# Tuning a minibinder against an FAD-binding oxidoreductase

The starting design was a 67-residue minibinder set against an FAD-binding oxidoreductase from Pseudomonadota, possibly a single domain of the enzyme.

Target: MTPQKSDVLIIGGGFMGSSSAFFLRQHGRSVTLLERDQIGQYASGVNFGNVRRQGRFLGQLELSNRSWALWKRLPELIGEDLEFIPSGHMRVCYREDEIAELEAYAAAPEARELDLQVIRGKTLHERFPFLGPEVKGGSYAPHDGHANPRLAAPAFARAAIRAGARIEERTEVRRSTEGRRRVSRHHH

Starting binder: RRRSDWLMISLPKNPDMTDEEARAEMLRILKGMIDYFKRRGRRPNPALFEDKDEDGDTEFYILFETR

The predicted pose of the binder on its target:
Amino acid sequence: MTPQKSDVLIIGGGFMGSSSAFFLRQHGRSVTLLERDQIGQYASGVNFGNVRRQGRFLGQLELSNRSWALWKRLPELIGEDLEFIPSGHMRVCYREDEIAELEAYAAAPEARELDLQVIRGKTLHERFPFLGPEVKGGSYAPHDGHANPRLAAPAFARAAIRAGARIEERTEVRRSTEGRRRVSRHHH
Amino acid sequence: RRRSDWLMISLPKNPDMTDEEARAEMLRILKGMIDYFKRRGRRPNPALFEDKDEDGDTEFYILFETR
Repeated sequence: MTPQKSDVLIIGGGFMGSSSAFFLRQHGRSVTLLERDQIGQYASGVNFGNVRRQGRFLGQLELSNRSWALWKRLPELIGEDLEFIPSGHMRVCYREDEIAELEAYAAAPEARELDLQVIRGKTLHERFPFLGPEVKGGSYAPHDGHANPRLAAPAFARAAIRAGARIEERTEVRRSTEGRRRVSRHHH
Repeated sequence: RRRSDWLMISLPKNPDMTDEEARAEMLRILKGMIDYFKRRGRRPNPALFEDKDEDGDTEFYILFETR
């Protein structure tokens, strides 16, 4: 294999690596991404990117809003449906005094774009009957959601390849005693 | 391509709770949800997840398919 020259070398084909490869190509940088196994093989059933905004420190919501807006545009940007679903996010509480804290968060100017709905009492249990009677209230964020983590990294990797990035799967990077990185390629 | 209706449920941070106490409260909610759906012959599979927030603190949440 001929040695490759790239402006950026990325190690790891998870969501962060694959999305970085794509956006660096959109900005004209040459990119090589190396992944030990398969892109996205280690899917998590947990949070994939920052698609939740409610509950974050108020000073960080502007960045979270930008991330959320990007998620909405991703199908057009990368040409694939990531199954981003604005599922909604319900932060629940057990005590009546906690409801005032939820109301204060919802009223903060930083949280305005979240369109939070503080819900309590009978309305809460009619809308969310699977919550037990010990839940006294909650704050509903209708625009919070999630994407399918098994889809996102491979979709970004494919978009990066179409944009000119070099992506090599089954390629392990090892730390050397001289501080240089060495690469080995695995095939099945 | 399949789409699902999902809902995410969490507790606000409570500085008077340890991570163990917060997990226990979320597990109580999860159990009640499982029991609620079982009594009605429905089989959504809610599960508890742990994650790290922006400060490195543990967050707990339930994610489930409502159909």

All structures were modelled, and every statement about binding came from prediction, not experiment.

The binder's first strand lay alongside the target's, with Met8 and Ser10 making backbone hydrogen bonds to target Gly88, Met90 and Val92. Binder Leu7, Ile9 and the first helix covered a hydrophobic patch around target Phe130, while binder Glu54, Glu59 and Tyr61 faced target Arg52 and Arg56. Each step changed the baseline, the best design up to that point.

## The first strand and its surroundings

Step 1 changed arginine 1 to asparagine, tryptophan 6 to leucine and tyrosine 36 to serine. Arg1 had no lasting contact, Trp6 lay against target Ile85 and His146, and Tyr36 against target Pro129 and Phe130. The calculation disfavored the trio and could not place the binder reliably. Losing two aromatic surfaces may have been the cost, though no change was isolated.

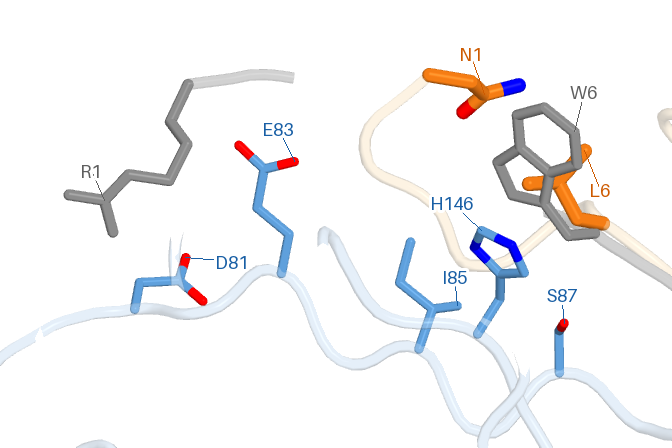
Tryptophan 6 to leucine and arginine 1 to asparagine near target Ile85 and His146, with old side chains gray, new ones orange and target residues blue. These views use one predicted model apiece and draw its polar contacts as dashes; some don't hold up in repeat predictions, and the text doesn't count them.

Step 2 changed leucine 7 to asparagine, methionine 8 to glutamate and glutamate 54 to glutamine. Leu7 had touched target Gly88, Phe128 and Phe130, Met8 had rested on target Arg52 and His89, and Glu54 had paired with target Arg56 and touched Gln60. Binding was predicted to diminish, and no dependable arrangement emerged. A polar amide among phenylalanines was one plausible cause.

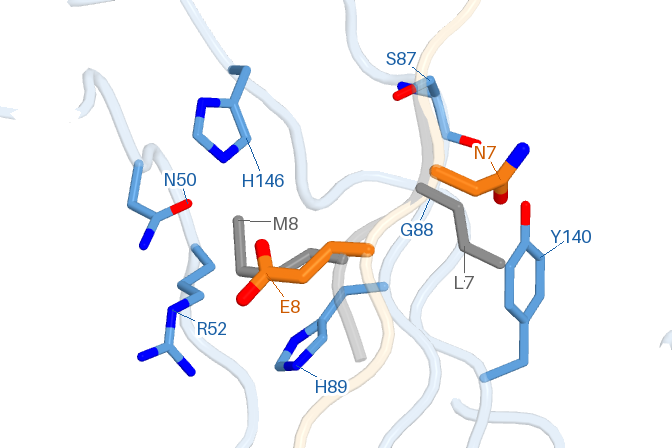
Methionine 8 to glutamate and leucine 7 to asparagine, with target Arg52, Gly88 and His89.

Step 3 changed phenylalanine 37, a helix residue touching target Phe130, to methionine. The calculation was indifferent, and the baseline stayed. Met37 kept no regular contact, suggesting that this ring was dispensable, although new contacts from binder Trp6 and Glu54 may have compensated.

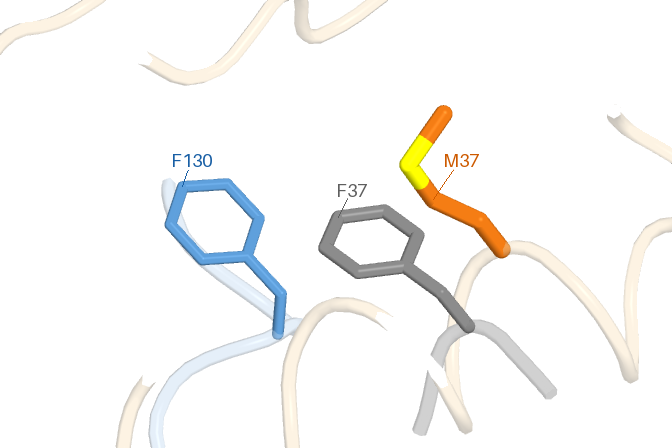
Phenylalanine 37 to methionine, with target Phe130.

Step 4 changed arginine 3 to glutamate, methionine 8 to phenylalanine and isoleucine 9 to glutamine. Arg3 had hydrogen-bonded to the backbone of target Phe84, Met8 had met target Arg52 and His89, and Ile9 had contacted target Val92 and Phe130. This set was disfavored, with the binder's position left uncertain. Glutamine may have suited the hydrophobic patch poorly, but either companion could have contributed.

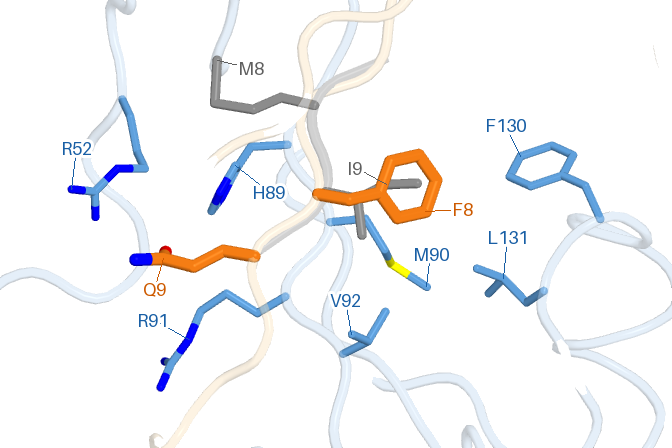
Methionine 8 to phenylalanine and isoleucine 9 to glutamine, with target His89, Val92 and Phe130.

## Around target Arg52 and Arg56

Step 5 changed glutamate 54 to aspartate, in the loop where it paired with target Arg56 and touched Gln60. Predicted binding was essentially unchanged, so the baseline stood. Asp54 kept the salt bridge but lost Gln60, suggesting that the extra reach mattered little.

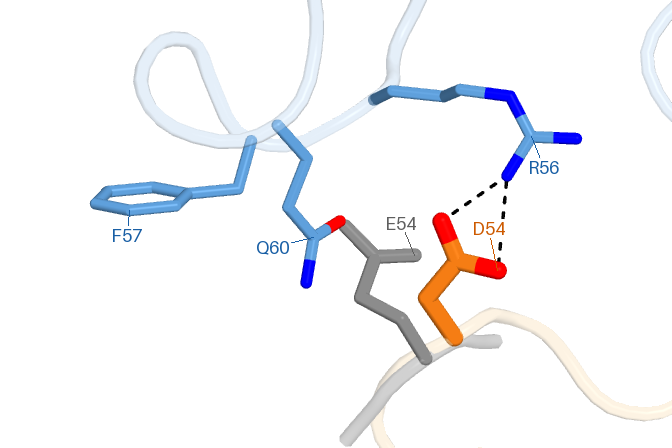
Glutamate 54 to aspartate, with target Arg56, Phe57 and Gln60.

Step 6 changed methionine 8, beside target Arg52 and His89, to glutamate on its own. The calculation neither favored nor disfavored it, and Met8 remained. Glu8 preserved the strand pairing, hydrogen-bonded to target Asn50 and formed a salt bridge with Arg52. These gains perhaps only repaid the cost of shielding a charge from water. The result shifted suspicion in step 2 toward the other two changes.

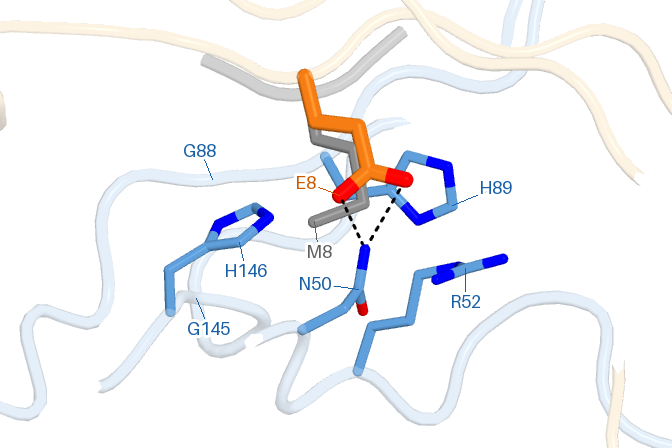
Methionine 8 to glutamate, with target Asn50, Arg52 and His89.

## The hydrophobic patch and target Tyr94

Step 7 changed leucine 7, which sat against target Gly88, Phe128 and Phe130, to glutamate. This was predicted to diminish binding, and the model found no reliable placement. Unlike position 8, position 7 pointed to the hydrophobic side of the strand, where burying a carboxylate was probably costly.

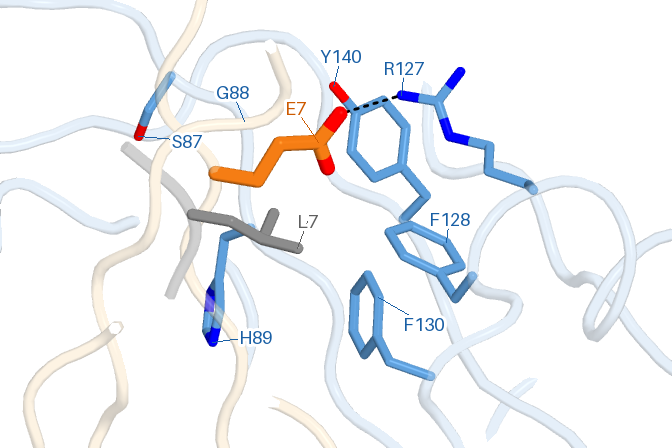
Leucine 7 to glutamate, with target Phe128, Phe130 and Tyr140.

Step 8 changed leucine 11, in contact with target Val92, to phenylalanine. The calculation favored it, and it entered the baseline. The ring kept Val92 and reached target Tyr94, while binder Ile29 gained target Glu134 and Val135. Broader nonpolar contact apparently outweighed the loss of Glu25's hydrogen bond to target Tyr94 and Glu54's salt bridge.

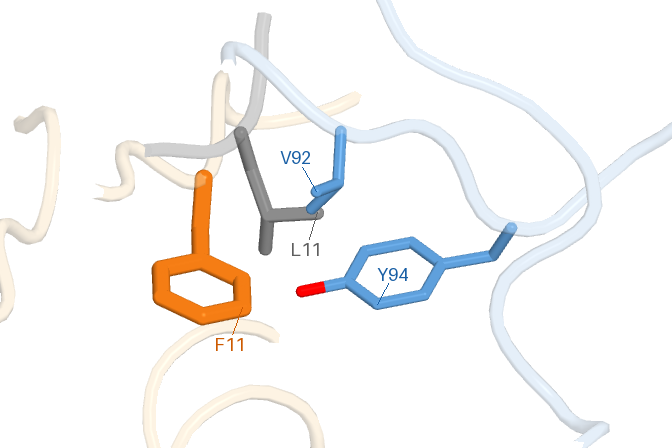
Leucine 11 to phenylalanine, with target Val92 and Tyr94.

Step 9 changed leucine 7 to phenylalanine, phenylalanine 11 back to leucine and glutamate 25 to lysine. Leu7 had touched target Met90, Phe128, Phe130 and Tyr140; Phe11, target Val92 and Tyr94; and Glu25, that same tyrosine. The combination was disfavored by the calculation. Phe7 lost Phe130 and Leu11 lost Val92, while Lys25 stayed on Tyr94 and added a hydrogen bond involving backbone. Undoing step 8 likely contributed, though the effects could not be separated.

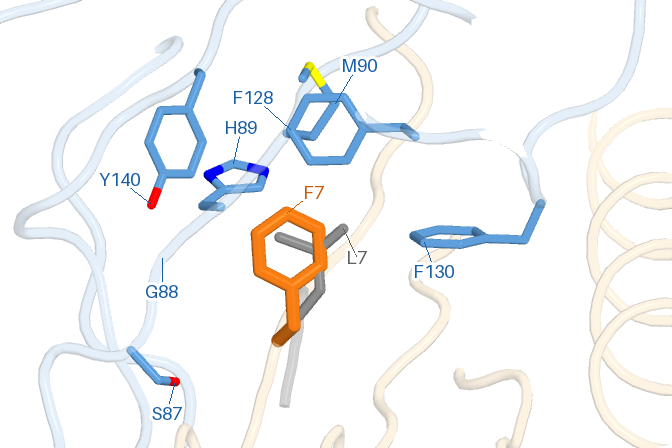
Leucine 7 to phenylalanine, with target Met90, Phe128 and Phe130.

Step 10 changed arginine 2 to asparagine, alanine 22 to glycine and methionine 33 to glutamine. Arg2 had grazed target Ile85, Ala22 had no regular partner, and Met33 had covered target Phe130 and Leu131. Together they were predicted to diminish binding. Gln33 retained only Phe130, and binder Ile29 lost target Glu134 and Val135. Added polarity on the patch, or a helix loosened by glycine, could have been responsible.

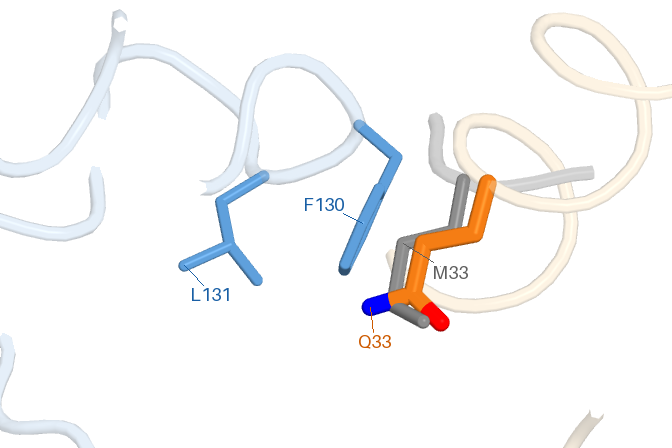
Methionine 33 to glutamine, with target Phe130 and Leu131.

Step 11 changed glutamate 25, lying against target Tyr94, to arginine. This was predicted to boost binding and was carried forward. Arg25 stayed on the tyrosine and formed a salt bridge with target Glu134. Replacing a negative charge near that acid with a long, positive side chain probably helped.

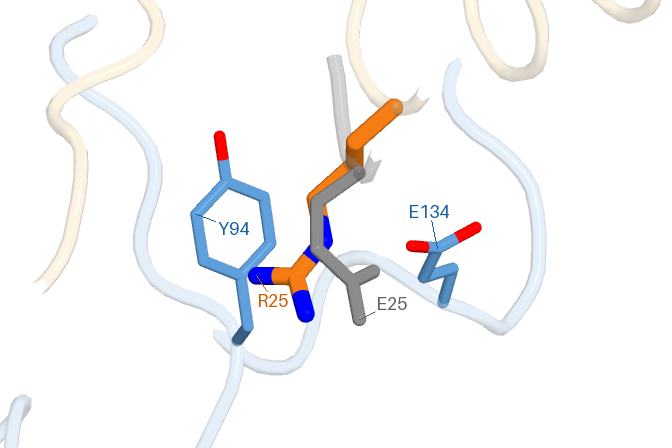
Glutamate 25 to arginine, with target Tyr94 and Glu134.

## The polar edge and the paired strands

Step 12 changed lysine 52 to glutamate, glutamate 54 to asparagine and tyrosine 61 to phenylalanine. Binder Lys52 had only brushed target Arg52, Glu54 had touched target Phe57 and hydrogen-bonded to Gln60, and Tyr61 had leaned on and hydrogen-bonded to target Arg52. The calculation favored the set, and all three joined the baseline. Glu52 remained peripheral, Asn54 kept Phe57, and Phe61 lay against target Asn50 and Arg52. Binder Arg25 lost its salt bridge. The contacts offered no clear explanation, and no single change could be credited.

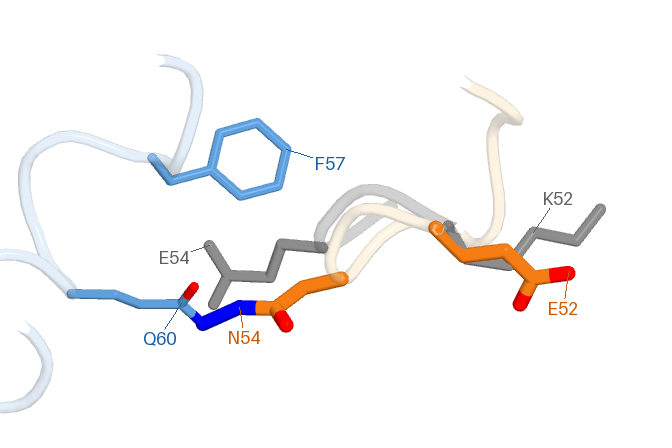
Glutamate 54 to asparagine and lysine 52 to glutamate, with target Phe57 and Gln60.

Step 13 changed methionine 8 to leucine, aspartate 55 to serine and glutamate 59 to arginine. Met8 had touched target Asn50, Arg52 and His89, Asp55 had no stable partner, and Glu59 had formed a salt bridge with target Arg91. These changes were disfavored. Leu8 lost Asn50 and Arg59 made no lasting contact, although Ser55 hydrogen-bonded to target Arg52. Reversing a charge beside Arg91 was a likely, unproven cause.

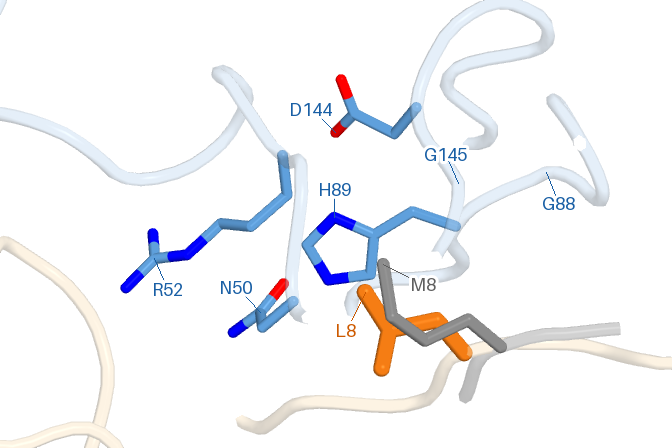
Methionine 8 to leucine, with target Asn50, Arg52 and His89.

Step 14 changed leucine 7, still against target Gly88, Phe128 and Phe130, to isoleucine. Binding was predicted to diminish. Ile7 kept both phenylalanines but lost Gly88, and backbone hydrogen bonds from binder Trp6 to target Ser87 and binder Pro12 to target Tyr94 disappeared. Branching nearer the backbone may have shifted the strand, suggesting that shape mattered as well as hydrophobicity.

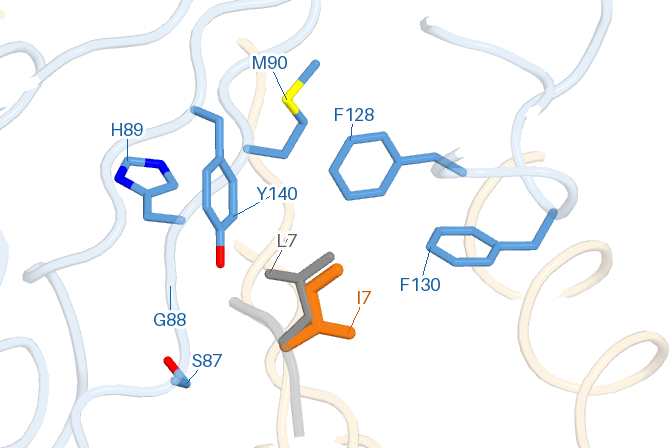
Leucine 7 to isoleucine, with target Gly88, Phe128 and Phe130.

Step 15 changed phenylalanine 61, resting on target Asn50 and Arg52, to threonine. The calculation disfavored it. Thr61 scarcely reached either residue, so the site probably preferred a large, flat ring, which both tyrosine and phenylalanine had supplied.

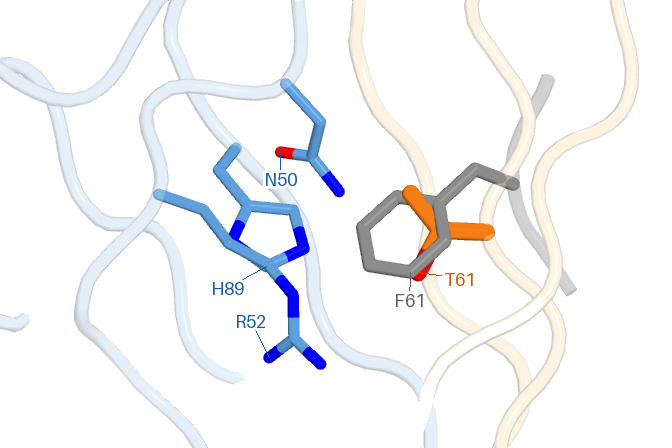
Phenylalanine 61 to threonine, with target Asn50 and Arg52.

## The whole interface

The best design came from step 12 and carried Phe11, Arg25, Glu52, Asn54 and Phe61. It was predicted to bind far better than the start, with a confidently modelled interface.

Final binder: RRRSDWLMISFPKNPDMTDEEARARMLRILKGMIDYFKRRGRRPNPALFEDEDNDGDTEFFILFETR

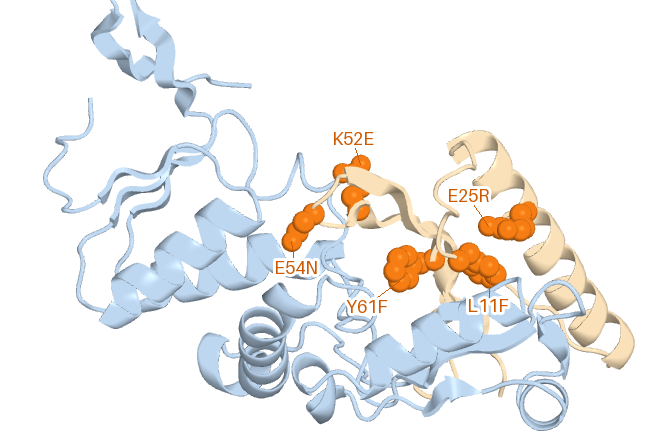
The final complex, with the target pale blue, the binder pale orange and the changed side chains as orange spheres.

The predictions favored a binder paired through positions 8 and 10 with the target strand from Gly88 to Val92. On the hydrophobic side, they favored leucine at 7 against target Phe128 and Phe130 and phenylalanine at 11 against target Val92 and Tyr94. Arginine at 25 was preferred to glutamate near target Glu134, though the final salt bridge there came from binder Arg28. On the polar side, they favored an aromatic ring at 61 against target Arg52. Combined changes gave weaker support for keeping Trp6, Ile9, Met33 and Tyr36, and an acid at 59 facing target Arg91.

Positions 8, 37 and 54 tolerated some variation, and an added salt bridge did not guarantee better predicted binding. The predictions argued against glutamate or isoleucine at 7, a small residue at 61 and, more tentatively, polar side chains over the target's Phe130 patch.